User: What chemical problem does this site on a bacterial FHA domain-containing protein pose for a 91-residue minibinder?

Reply: It mixes oily and aromatic side chains with many arginines and lysines, so a binder must cover greasy surface while accommodating positive charge. Every structure and outcome here is a model's prediction, with nothing measured in a lab.

User: Here is the target: MAKLIFDYPFMEKEYILDKDEIYIGRLATNDLSIPDYKIFKKLPVTTQKELLNLLTKVSRRHAKITFKNGKYYIQDIGTKGVGSKYGTYVNEIKLEVKKEYPLSPGDRIRFGSVECIFED

And the starting binder, our first template: DIPEKIKKAFIDFIEELKEIAKEEGVDVEKSLNEIKSDFEDVVKNPDLDEYELLLEISYLIVEIERIFRRNRRARRRFRRRLRRFLRRIFR

Structure prediction before any mutation:
């Protein structure tokens, strides 16, 4: 029952990690989109415009989380496979591109400018 | 379906920005070509609706604005062309 906890008006509060591989990024075709397209489009247009500068720092295909051998891992990937433009961070430590890092409960994950907490 | 008018308008806009960059001595052709390529990839998505297209264009415009940020004359010319582009696609 692992999950990611967000505190933004453009995200569901909780995202349940219910697949072995979760792609994360700005495109709606990700498993977890940032922003959540359904929520974001209902925000006032002025709010949407204010959020664009923050959201551009999330890559279209930013990162992925994998579950294997009973443990969750996170990996920075980037839209073109060469790393996200603004980085993926765990507890403010920047991840190396395509290198898996194990997640522990309470870890703070940041996708460019957008942060969440991993809970298990 | 995505209106061909919006696709043509954004491509025309990018080409105009390349000319402005050359005239103002701003060396950003690679960045503008990358943005054009990103846009062409976005419009290939068959599941893309009009809202999603306009949102992706908005993200690309923010990136373009950063490109012209440090040259005042280029930035002013960019903003003039941006207003013209927006009028073409929002009636």
């Amino acid at each position: 029952m692992a999950k990611l906890i967000f505190d933004y008006p453009f995200m569901e509060k909780e995202y349940i990690l219910d697949k072995d591989e979760i792609y994360i990024g700005r495109l709606a075709t990700n498993d977890l989109s940032i922003p959540d397209y359904k929520i974001f489009k209902k925000l006032p247009v002025t709010t949407q415009k204010e959020l664009l500068n923050l959201l551009t720092k999330v890559s279209r295909r930013h990162a992925k989380i994998t579950f294997k051998n009973g443990k969750y891992y996170i990996q920075d990937i980037g839209t073109k496979g060469v790393g996200s433009k603004y980085g993926t961070y765990v507890n403010e430590i920047k991840l190396e591109v395509k290198k898996e890092y194990p997640l522990s409960p309470g870890d703070r994950i940041r996708f460019g400018s957008v942060e969440c907490i991993f809970e298990d | 379906d995505i209106p061909e008018k919006i696709k043509k308008a954004f491509i025309d806009f990018i080409e105009e920005l390349k000319e402005i960059a050359k005239e103002e001595g701003v060396d950003v052709e690679k960045s503008l070509n990358e943005i054009k390529s990103d846009f062409e990839d976005v419009v290939k998505n068959p599941d893309l609706d009009e809202y999603e297209l306009l949102l992706e264009i908005s993200y690309l415009i923010v990136e373009i604005e950063r490109i012209f940020r440090r040259n005042r004359r280029a930035r002013r010319r960019f903003r003039r062309r941006l207003r013209r582009f927006l009028r073409r696609i929002f009636r």

The first round swaps E34D and Y51W on the binder. E34 has no stable partner, while Y51 rests against target K41 and hydrogen-bonds to target Q48. What happens?

Reply: Predicted affinity is essentially unchanged, so the template stays. W51 lies against target Y37, F40 and K41, perhaps trading the hydrogen bond for broader ring contact. D34 remains unpartnered.

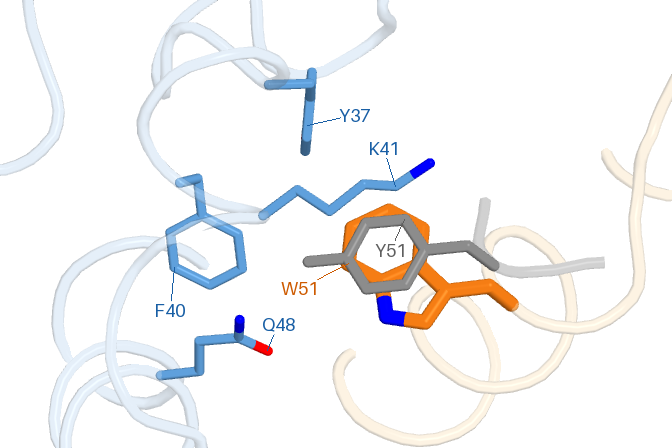
Y51W near target Y37, F40, K41 and Q48, with the old side chain gray, the new orange and target residues blue. Each close-up shows one of several predicted models, with close polar atoms joined by dashes; only those that persist from model to model count as bonds in the text.

User: What about E34Y, E56D, V62L and R66L? E34 is free, E56 grazes target R26, L27 and R60, V62 meets target L52 and T56, and R66 hydrogen-bonds to target N53, T56 and Y86.

Reply: The modelled interface deteriorates, and the template stands. No reliable binding arrangement emerges, and blame cannot be divided among four swaps.

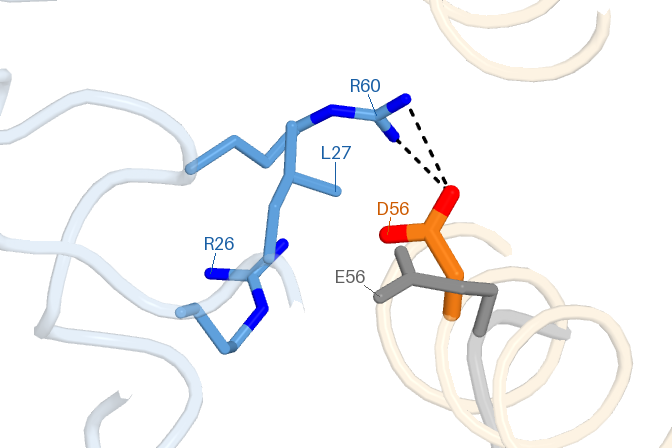
E56D beside target R26, L27 and R60.

User: And E56P alone, at that same lightly touching glutamate?

Reply: This is expected to reduce affinity sharply and is dropped. The binder's placement becomes uncertain, probably because proline removes the charge and disrupts the third helix, which carries most contacts.

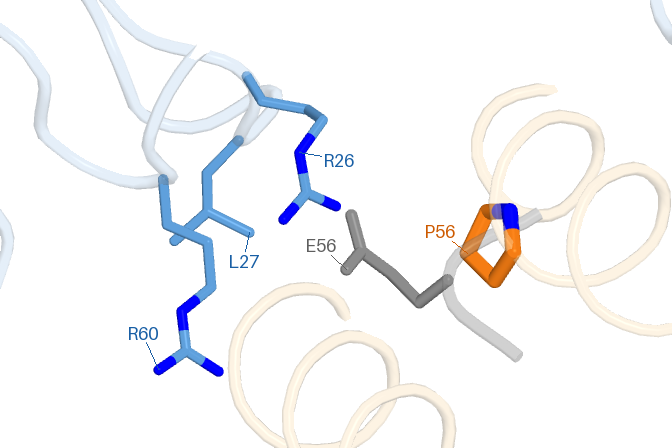
E56P beside target R26, L27 and R60.

User: Next is E52L, where the glutamate just brushes target A28.

Reply: The modelled interface improves, making this the template. Binder L52 settles against target Y37, whose ring likely suits a hydrocarbon better than a carboxylate. Elsewhere, binder Y59 gains a hydrogen bond to target Y37, and binder E63 a salt bridge to target R26.

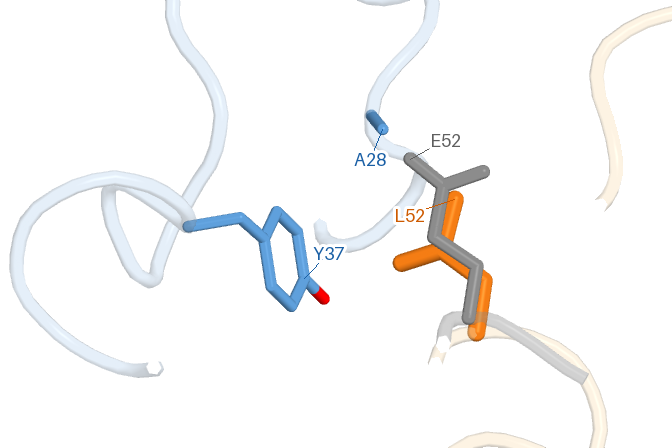
E52L with target A28 and Y37.

User: How do N45T and Y51R fare? N45 skims target T29, and Y51 still meets target K41 and Q48.

Reply: Expected affinity falls steeply, so neither is kept. The model cannot place the binder reliably. Arginine near target K41 may be repelled, though N45T could also contribute.

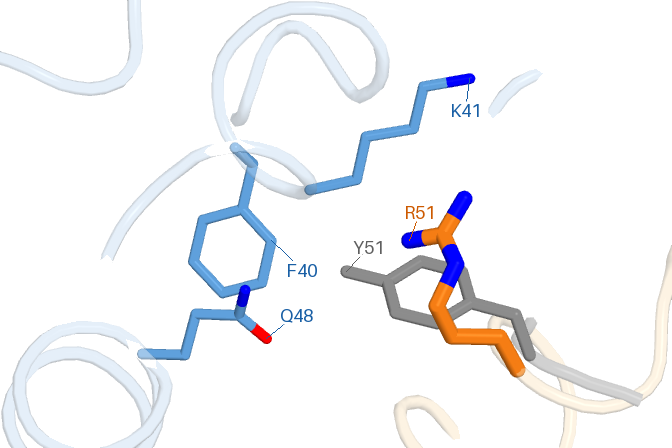
Y51R near target F40, K41 and Q48.

User: Consider D41Y with Y59F. D41 forms a salt bridge with target K80. Y59 nestles among target R26, L52, L55 and T56 and hydrogen-bonds to target Y37.

Reply: The pair is expected to enhance affinity, and both enter the template. Y41 leans on target L27, while F59 keeps the same four neighbours without the hydrogen bond. That partly oily pocket seems not to need a hydroxyl, but either swap could explain the gain.

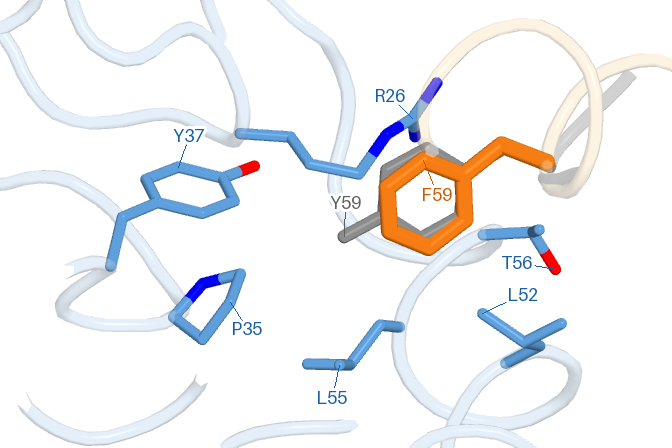
Y59F among target R26, P35, Y37, L52, L55 and T56.

User: Now E34K, Y41F, F59G and R66Q. E34 grazes target K80, Y41 touches target L27, F59 fills its pocket, and R66 bonds to target N53 and T56, near target K57.

Reply: The modelled interface deteriorates badly, and all four are discarded. No dependable pose appears. Glycine would empty the pocket and loosen the helix, making it a plausible suspect.

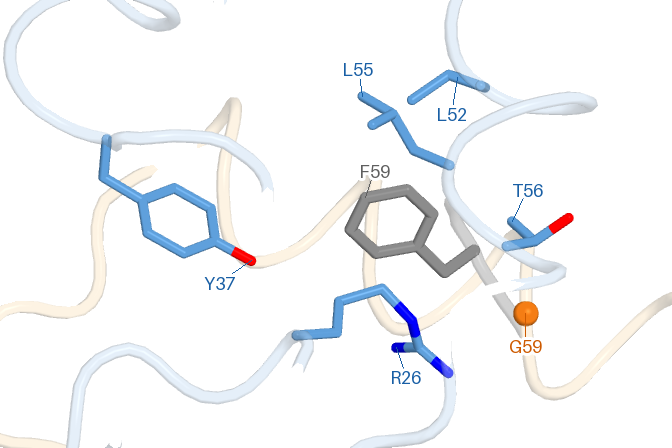
F59G among target R26, Y37, L52, L55 and T56.

User: What if D38Y accompanies F59D? D38 makes a salt bridge with target R60, and F59 occupies the pocket.

Reply: A large reduction in affinity is predicted, leaving the template as it is. The docking is uncertain, but losing an ion pair and putting charge beside the target's leucines could both be costly.

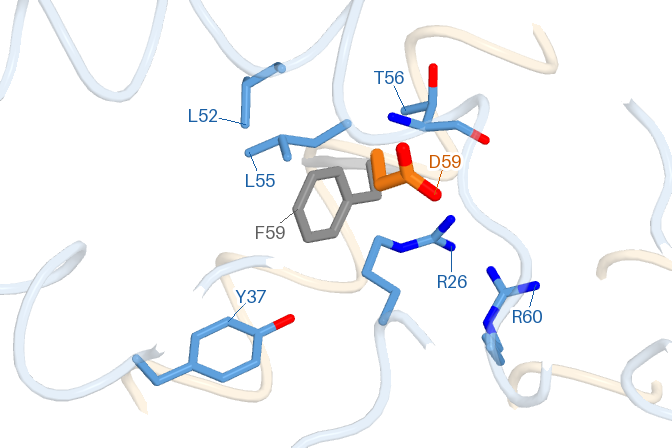
F59D overlaid on the template's pose, with target R26, Y37, L52, L55, T56 and R60.

User: How about E56D and F59L? E56 now pairs with target R60, and F59 has its usual neighbours.

Reply: Here the modelled interface deteriorates severely, so the template holds. No convincing complex forms. Both swaps preserve general character, which suggests that the acid's reach, the ring's shape or both matter.

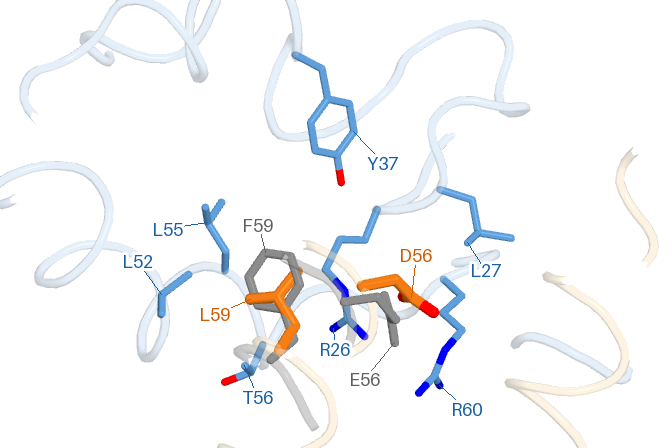
F59L and E56D with target R26, L27, Y37, L52, L55, T56 and R60.

User: Then come L55P, E56T, F59V and R66V. Binder L55 lies against target Y37 and F40, and the other three hold the contacts just described.

Reply: The set is expected to reduce affinity greatly and is rejected. The pose is unresolved. Proline and branched side chains such as valine and threonine may weaken the helix while removing contacts.

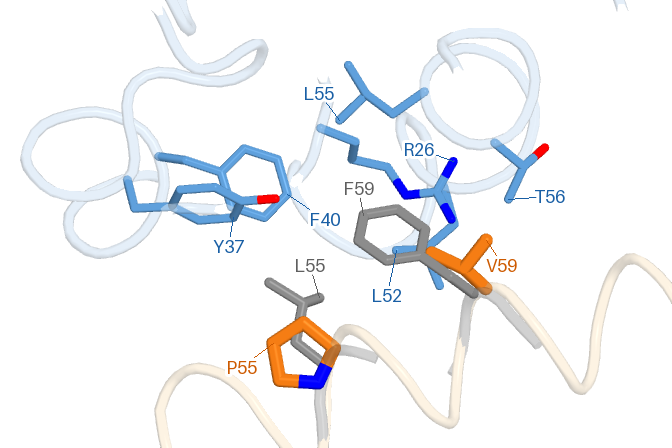
F59V and L55P overlaid on the template's pose, with target R26, Y37, F40, L52, L55 and T56.

User: What of Y51T and L52I? Y51 meets target K41 and Q48, and binder L52 meets target Y37.

Reply: Predicted affinity drops markedly, and neither carries forward. T51 has no lasting contact, and I52 sits against target A28 instead. Binder E56 picks up target L27 and Y37, but that apparently cannot replace the lost packing.

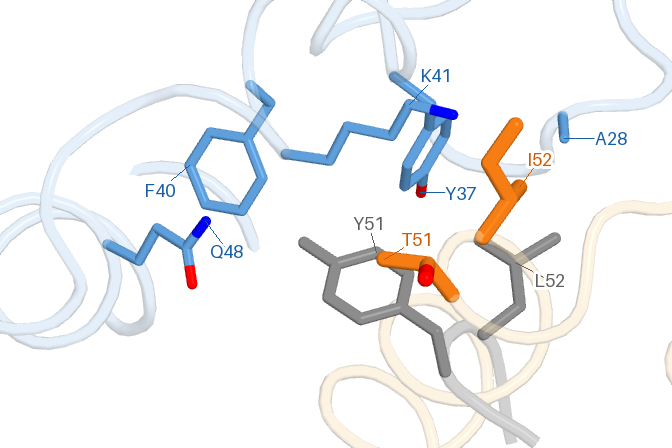
Y51T and L52I with target A28, Y37, F40, K41 and Q48.

User: Take D38E, Y41D, Y51W and L60D. D38 pairs with target R60, Y41 touches target L27, Y51 meets target K41 and Q48, and L60 grazes target R60.

Reply: The modelled interface improves, and all four join the template. E38 and D60 both form salt bridges with target R60, and E38 also touches target T79. The restored D41 pairs with target K80, and W51 covers target Y37, F40 and K41.

Binder V42 and E56 gain contacts with target R60, while binder E63 leaves target R26 and R60 for K85. Added acids plausibly suit this positive surface, though no swap is isolated.

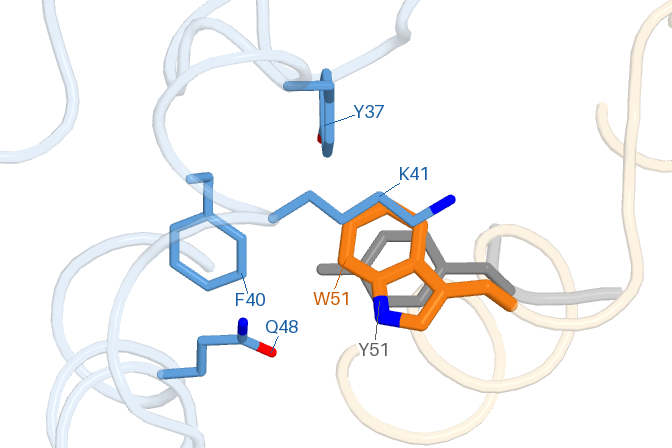
Y51W with target Y37, F40, K41 and Q48.

User: And R66E alone? The arginine hydrogen-bonds to target N53 and sits near the like-charged target K57.

Reply: The modelled interface holds about level, so R66 stays. E66 finds no regular partner. Relief from repulsion may offset the lost bonds, or the position may simply contribute little.

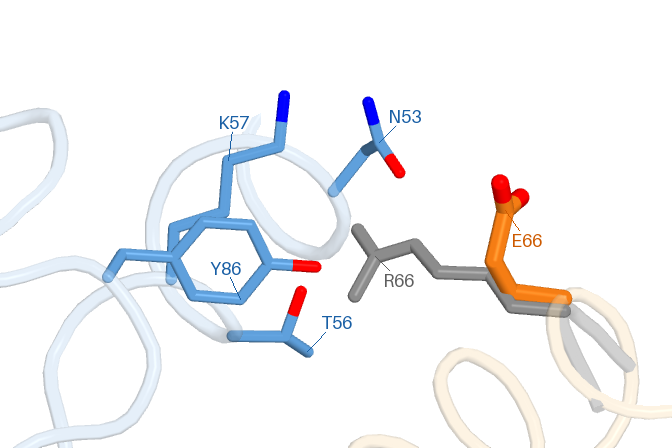
R66E near target N53, T56, K57 and Y86.

User: What do E38K and N45Q do? E38 engages target R60 and T79, and N45 rests on target T29.

Reply: They are expected to reduce affinity heavily and are set aside. The binder has no trustworthy placement. Lysine facing target R60 probably turns attraction into repulsion, though N45Q may share responsibility.

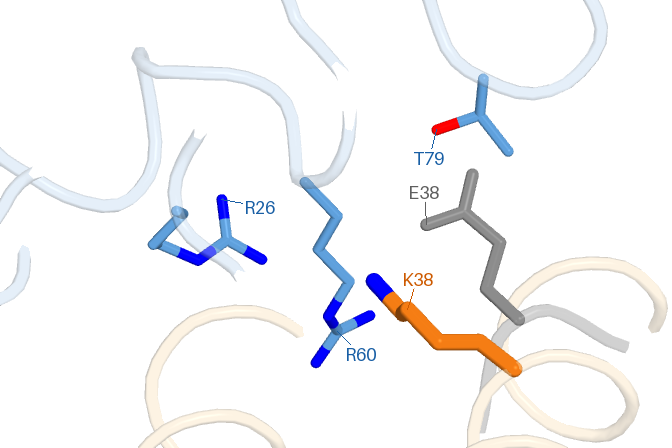
E38K overlaid on the template's pose, with target R26, R60 and T79.

User: Suppose we make N45I, D60H, E63K and R66K. In order, the old residues contact target T29, R60, K85 and N53.

Reply: The modelled interface deteriorates drastically, and the template is retained. No clear pose results. Removing two salt-bridging acids and adding a positive charge likely clashes with this basic surface.

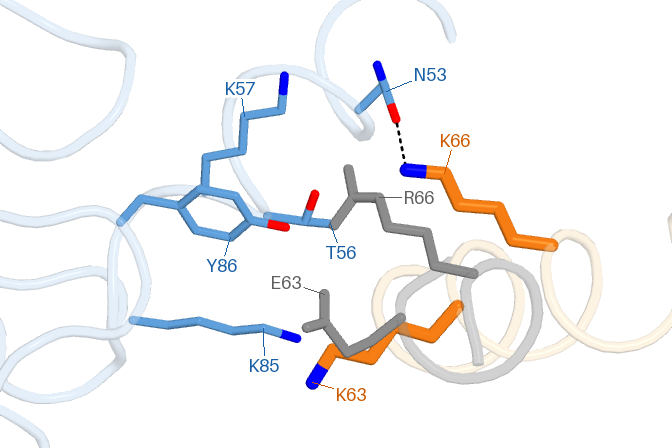
R66K and E63K near target N53, T56, K57, K85 and Y86.

User: How about P46V and S58L? P46, in a binder loop, has no consistent contact, and S58 brushes target L52.

Reply: Together they are expected to enhance affinity and become the template. V46 only skims target L27, T29 and R61, and L58 target L52, which hardly explains the gain. A subtle repositioning may help, since binder E38, L52 and E56 add contacts with target R60, A28 and R26, respectively.

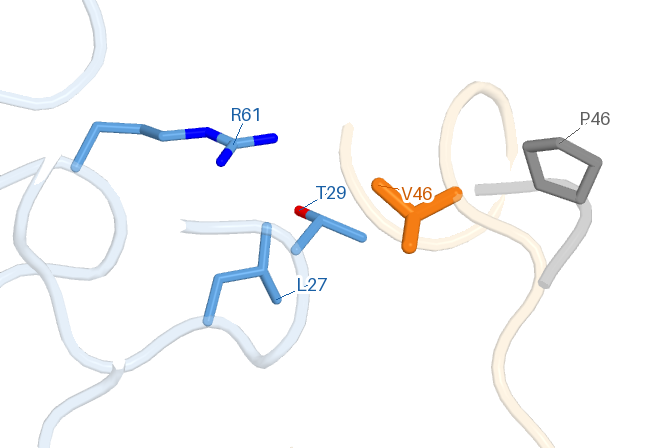
P46V with target L27, T29 and R61, the old binder overlaid on the new pose.

User: Which design is best overall?

Reply: That latest template, whose confidently modelled interface improves greatly on the start. It carries D38E, P46V, Y51W, E52L, S58L, Y59F and L60D.

Its sequence is: DIPEKIKKAFIDFIEELKEIAKEEGVDVEKSLNEIKSEFEDVVKNVDLDEWLLLLEILFDIVEIERIFRRNRRARRRFRRRLRRFLRRIFR

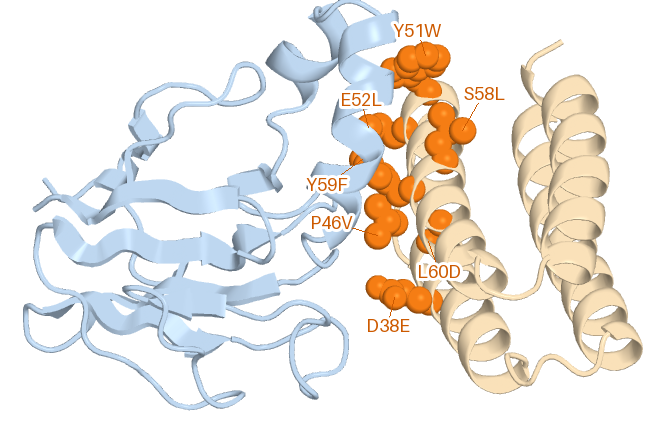
The final complex, with the target pale blue, the binder pale orange and side chains that differ from the start as orange spheres.

User: So what does this target want from a binder?

Reply: The predictions favor a hydrophobic helical face bordered by acids. On the binder, that means an aromatic ring at 59 for the pocket of target R26, L52, L55 and T56, another at 51 against target K41, and leucines at 52 and 55 against target Y37. Acids at binder positions 38, 56 and 60 surround target R60, with E56 also reaching target R26, and binder E63 pairs with target K85. Binder R66 makes hydrogen bonds but appears replaceable.

The predictions disfavor proline in the contact helix, small or charged replacements for the rings, and positive charges facing the target's arginines and lysines. Only the proline warning rests on a lone swap, so the others are less certain.